Antibody Fv mutations against the acetolactate synthase small subunit

This site on the small subunit of bacterial acetolactate synthase poses a problem of mixed chemistry. Along a helix and the neighboring strands, methionine, isoleucine and valine side chains lie among glutamates, lysine and arginines. A binder has to cover nonpolar surface while giving a partner to any charge it takes out of water.

Target sequence: MHNTSNVIIQLTVNNHPGVMSHITGLFSRRAFNLEGILCGRLENGKVSRMYLLVKRDERMEQIIKQLEKLYDVMEVCVCVNYNAALFDDIHELIQENK

Starting Fv: VH: QITLKESGPTLVKPTQTLTLTCTFSGFSLKKGSQRISWIRQPPGKALEWLASINSHDNKFYNPSLKSRLTVTKDTSKNQVVLTMTNMDPVDTATYYCARRESLYIDYWGQGTLVTVSS VL: DIQMTQSPSSLSTSVGDRVTITCRASQDIFSFLAWYQQKPGKAPKLLIYDAKKLQSGVASRFSGSGSGTDFTFTISSLQPEDVATYFCQQYLTVPRTFGQGTKLEIK

Binder residues carry H: for the heavy chain or L: for the light chain, and unprefixed residues belong to the target. Numbering is sequential along each chain, not by an antibody scheme. All structures and outcomes here come from comparing computed predictions, and none is measured. Each step mutates the parent, the best design so far.

Step 1 changes H:arginine 35 to valine and L:phenylalanine 30 to threonine. The arginine forms salt bridges with Glu68 and Glu75 and hydrogen-bonds to the Met74 backbone, while the phenylalanine rests against Arg56 and Met60. The predicted verdict is detrimental. No reliable pose emerges, and the two effects cannot be separated.

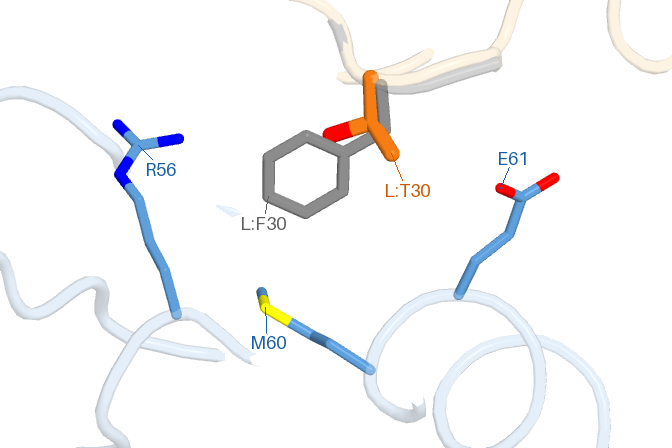
L:phenylalanine 30 to threonine is overlaid on the parent pose, with the old side chain gray, the new one orange, and target Arg56, Met60 and Glu61 blue. Only one of the repeated predictions is pictured each time, with dashes for its possible hydrogen bonds; the text counts only contacts that most of the models share.

Step 2 changes L:phenylalanine 30 to tyrosine, adding a hydroxyl to the ring beside Arg56 and Met60. Relative to the parent, predicted binding deteriorates. The variant's placement is too uncertain to show why.

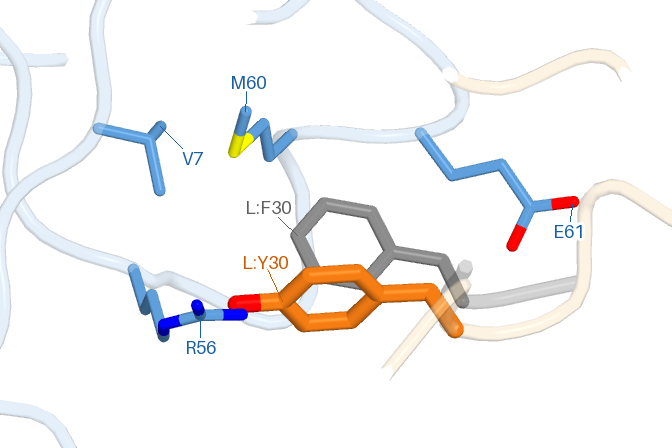
L:phenylalanine 30 to tyrosine is overlaid on the parent pose near Arg56, Met60 and Glu61.

Step 3 changes L:leucine 92 to aspartate. This CDR-L3 leucine touches Val78 and shares a backbone hydrogen bond with it. The prediction is an impaired binder. There is no dependable pose, but a charge beside a valine plausibly sheds water without gaining a partner.

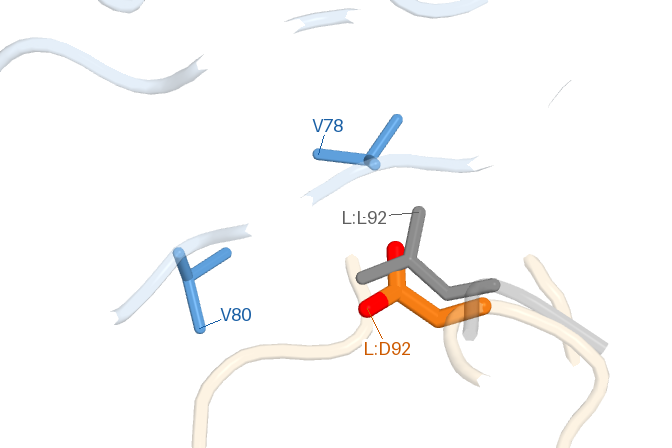
L:leucine 92 to aspartate is overlaid on the parent pose near Val78 and Val80.

Step 4 changes H:phenylalanine 60 to lysine and H:arginine 100 to asparagine. The ring lies against Glu75, and the arginine pairs with Glu68 and Glu75. The combination is computed to be detrimental. Its geometry is unresolved, so the loss of the arginine's salt bridges is only one possible cause.

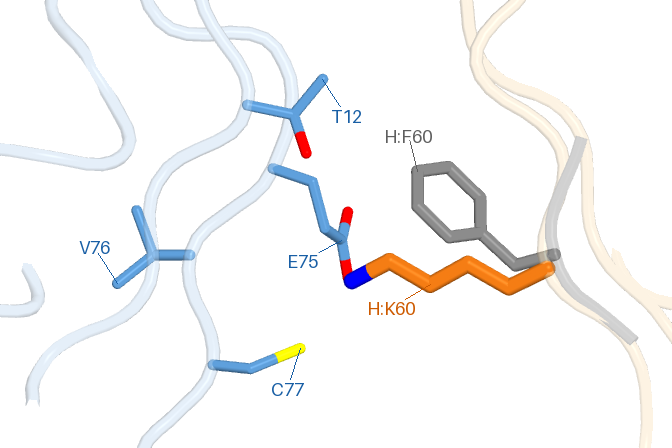
H:phenylalanine 60 to lysine is overlaid on the parent pose near Thr12, Glu75 and Cys77.

Step 5 changes L:phenylalanine 30 to glutamate, again at the contact with Arg56 and Met60. Modelled binding weakens. No trustworthy pose results, though a carboxylate probably covers methionine less well than a ring does.

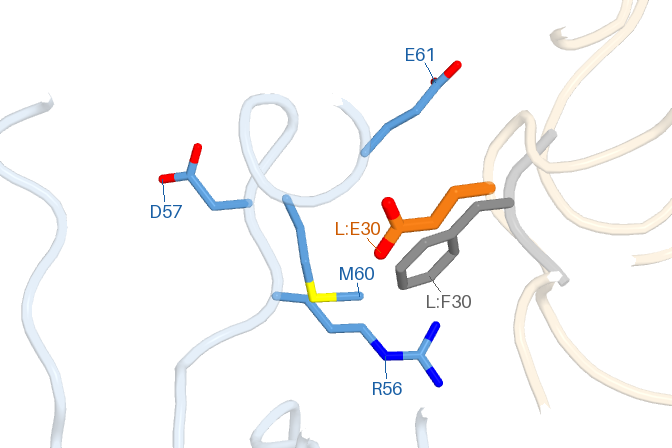
L:phenylalanine 30 to glutamate is shown with Arg56, Asp57, Met60 and Glu61.

Step 6 changes H:histidine 56 to leucine and H:serine 102 to tyrosine. The histidine sits on Met74, and the serine only grazes Glu68 and Lys69. The variant is expected to be a poorer binder. It cannot be placed with confidence, leaving the cause open.

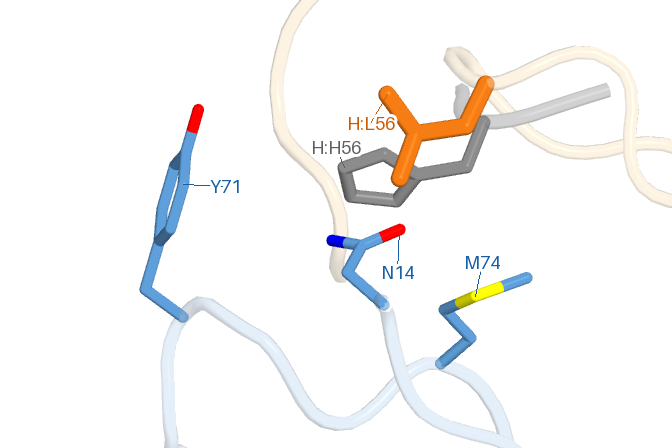
H:histidine 56 to leucine is shown with Asn14, Tyr71 and Met74.

Step 7 changes L:phenylalanine 32 to tyrosine and L:aspartate 50 to glutamate. The ring lies on the helix at Glu61, Ile64 and Lys65, and the aspartate pairs with Lys65 close to the like-charged Glu61. The computed effect is detrimental, with no reliable contacts to explain it.

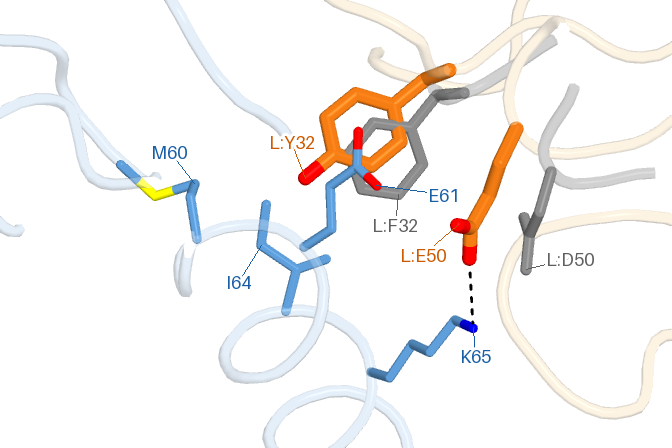
L:phenylalanine 32 to tyrosine and L:aspartate 50 to glutamate appear with Glu61, Ile64 and Lys65.

Step 8 changes L:phenylalanine 32 to tyrosine alone, at the same helix contact. Predicted binding falls below the parent's. The pose is uncertain, but the hydroxyl may lack room or a partner. The starting design is still the parent.

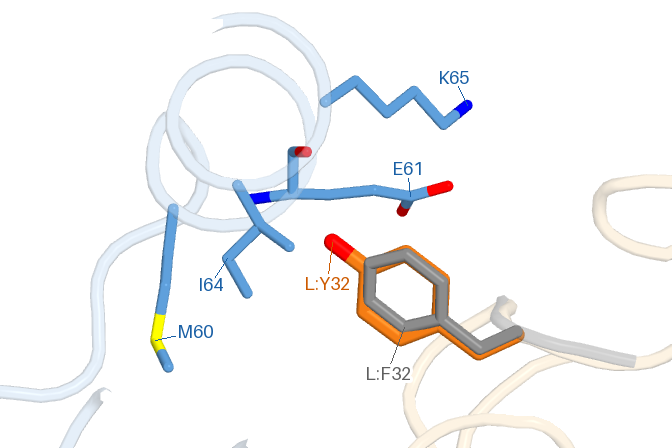
L:phenylalanine 32 to tyrosine is overlaid on the parent pose near Glu61, Ile64 and Lys65.

Step 9 changes L:leucine 92 to phenylalanine, at the contact with Val78. The prediction is an improved binder, which becomes the parent. The residue loses its backbone hydrogen bond but reaches Met60 and Ile64 as well as Val78. The larger nonpolar side chain probably fills space between helix and strand.

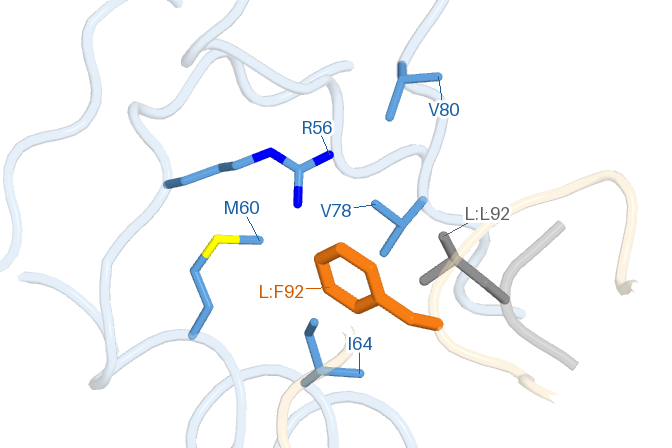
L:leucine 92 to phenylalanine is shown with Met60, Ile64 and Val78.

Step 10 changes H:arginine 35 to threonine, replacing a partner of Glu68, Glu75 and the Met74 backbone. The predicted effect is inconsequential, and the parent keeps arginine. Threonine makes no stable target contact, so the arginine's bonds may do little more than repay the cost of removing its water.

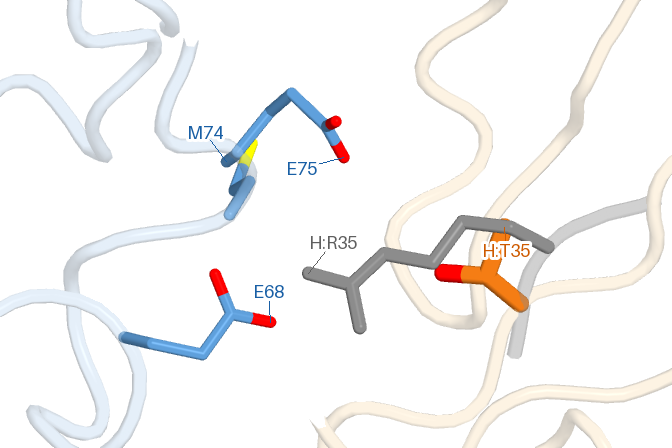
H:arginine 35 to threonine is shown with Glu68, Met74 and Glu75.

Step 11 changes H:phenylalanine 60 to histidine and L:phenylalanine 30 to tyrosine. In this parent the former touches Glu75, and the latter Met60 and Glu61. Predicted binding improves, and both mutations carry forward. The old contacts remain, while H:His60 adds a hydrogen bond to Gln10 and contact with Cys77, L:Tyr30 hydrogen-bonds to the Asp57 backbone, and H:Arg35 settles against Glu75. Rings that both pack and hydrogen-bond may suit these spots. Yet the same tyrosine alone is unfavorable in step 2, so either its effect depends on the other mutations or the histidine outweighs it.

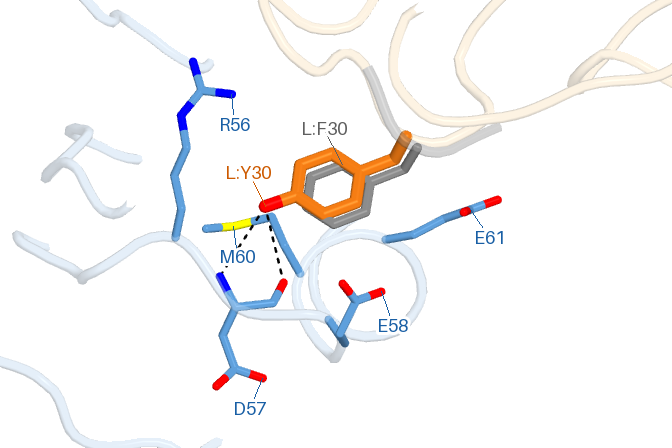
L:phenylalanine 30 to tyrosine is shown with Asp57, Met60 and Glu61.

Step 12 changes H:leucine 103 to phenylalanine, where CDR-H3 leans on Glu68. The variant is modelled as a better binder and becomes the parent. The ring keeps that contact and extends to Ile64 and Val76, while H:Ser102 gains a hydrogen bond to Glu68. Fuller coverage of nonpolar surface is the likely reason.

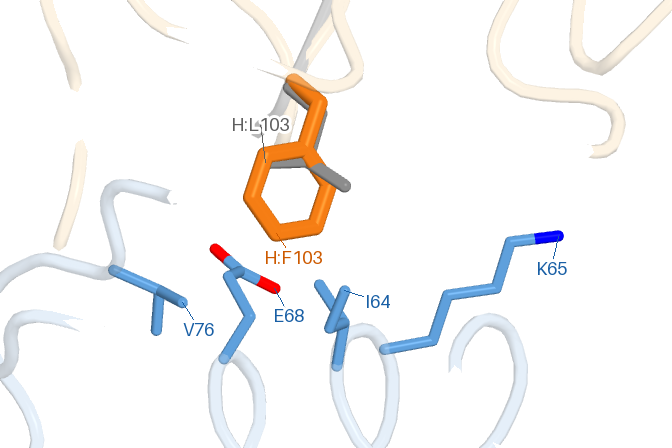
H:leucine 103 to phenylalanine is shown with Ile64, Glu68 and Val76.

Step 13 changes H:histidine 56 to leucine, at the CDR-H2 contact with Met74. The computed verdict is detrimental. Leucine still touches Met74, and L:Ser31 gains a hydrogen bond to Glu61, but those from H:Asn54 to the Met74 backbone and from L:Val94 to the Val78 backbone disappear. Histidine may seat the binder better along this strand.

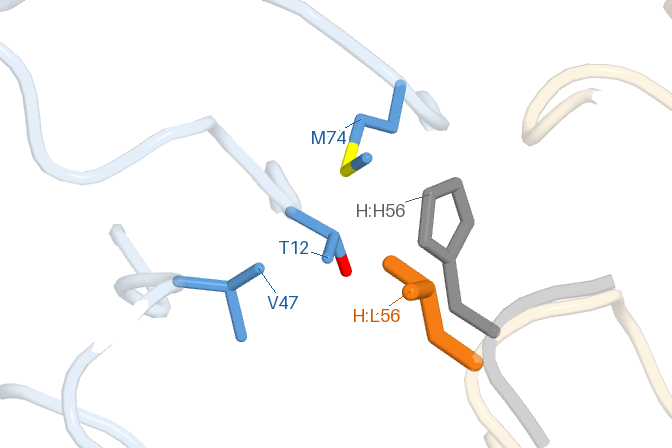
H:histidine 56 to leucine appears with Thr12, Val47 and Met74, with the parent overlaid on the new pose.

Step 14 combines H:histidine 56 to leucine with L:threonine 93 to valine, whose old side chains touch Met74 and Val78 respectively. Against the parent, expected binding deteriorates. Leucine adds contact with Val47 and valine with Val80, while H:Asn54 again loses its hydrogen bond. The extra packing apparently does not make up for replacing histidine.

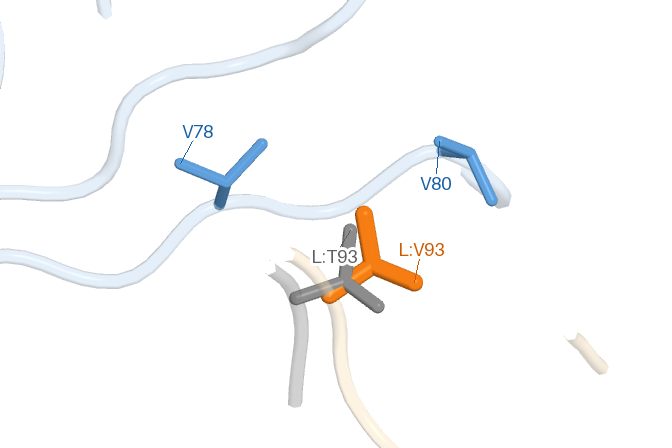
L:threonine 93 to valine is shown in the double variant with Val78 and Val80.

Step 15 changes only L:threonine 93 to valine, beside Val78. The prediction is an equivalent binder, and threonine stays. The similarly sized valine touches both Val78 and Val80 to no clear benefit, which points to the leucine as the liability in step 14.

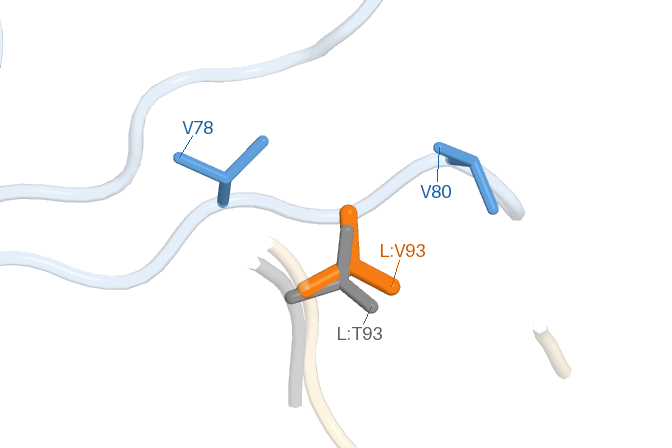
L:threonine 93 to valine is shown with Val78 and Val80.

Step 16 changes L:tyrosine 30 to methionine and L:phenylalanine 92 to histidine. The tyrosine bonds to the Asp57 backbone and touches Met60 and Glu61, while the phenylalanine covers Met60, Ile64 and Val78. The predicted effect is severely detrimental. No reliable pose remains. Removing one ring and making the other polar may undo the packing around Met60, although neither mutation can be singled out.

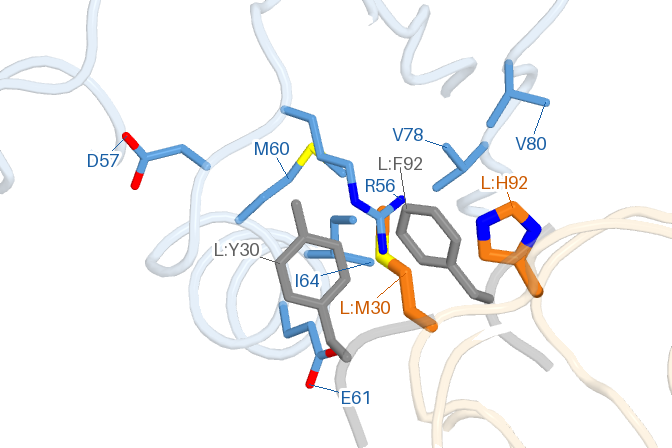
L:tyrosine 30 to methionine and L:phenylalanine 92 to histidine appear with Asp57, Met60, Ile64 and Val78.

Step 17 changes H:asparagine 58 to aspartate and L:proline 95 to histidine. The asparagine touches Thr12, and the proline has no persistent target contact. Computed binding improves, and both mutations are kept. H:Asp58 stays against Thr12, hydrogen-bonds to it and forms a salt bridge with Arg49, whereas L:His95 makes no lasting contact. Elsewhere L:Phe92 reaches Arg56 and L:Thr93 reaches Val80, but H:Asn54 loses its bond to Met74, H:His60 leaves Glu75 and H:Phe103 leaves Val76. The new charge pair is a plausible cause, though replacing proline could also reshape CDR-L3. The H:Asn54 bond appears dispensable here, so its loss may not explain steps 13 and 14.

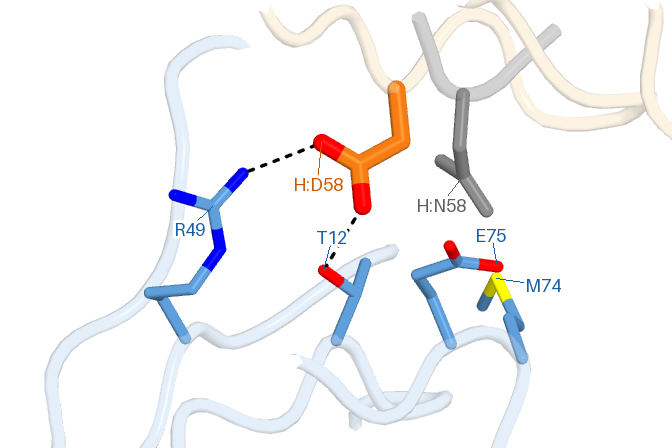
H:asparagine 58 to aspartate is shown with Thr12, Arg49, Met74 and Glu75.

The step 17 design is the best overall, carrying H:Asp58, H:His60, H:Phe103, L:Tyr30, L:Phe92 and L:His95. It is predicted to bind far better than the start, with moderate confidence in the modelled interface.

Final Fv: VH: QITLKESGPTLVKPTQTLTLTCTFSGFSLKKGSQRISWIRQPPGKALEWLASINSHDDKHYNPSLKSRLTVTKDTSKNQVVLTMTNMDPVDTATYYCARRESFYIDYWGQGTLVTVSS VL: DIQMTQSPSSLSTSVGDRVTITCRASQDIYSFLAWYQQKPGKAPKLLIYDAKKLQSGVASRFSGSGSGTDFTFTISSLQPEDVATYFCQQYFTVHRTFGQGTKLEIK

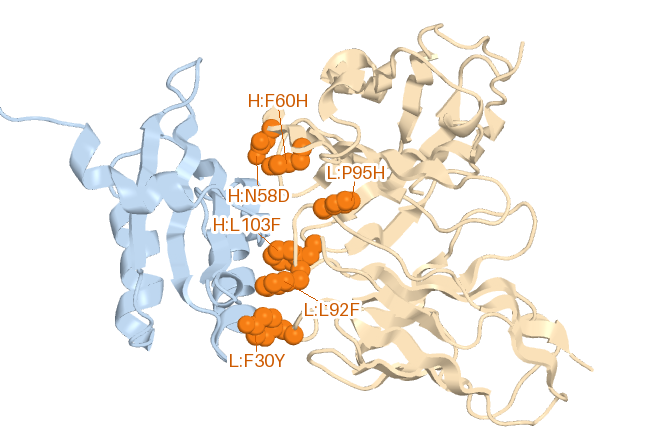
The final complex shows the target in pale blue and the binder in pale orange, with side chains that differ from the start as orange spheres.

For this target, the predictions favor aromatic cover over Met60, Ile64 and Val78. Phenylalanine is preferred to leucine at L:92 and H:103, and to tyrosine at L:32, each on the evidence of a single mutation. They also favor keeping a ring at L:30 and histidine at H:56 against Met74.

Around that center, the favored design offers polar partners: H:Asp58 for Thr12 and Arg49, H:His60 for Gln10, and L:Tyr30 for the Asp57 backbone, though each enters alongside another mutation. H:Arg35 and H:Arg100 face the target's glutamates, but threonine serves about as well at H:35, as valine does at L:93. The predictions argue against acidic residues at L:30 or L:92, a hydroxyl on the L:32 ring, leucine at H:56, and above all the combination of methionine at L:30 with histidine at L:92.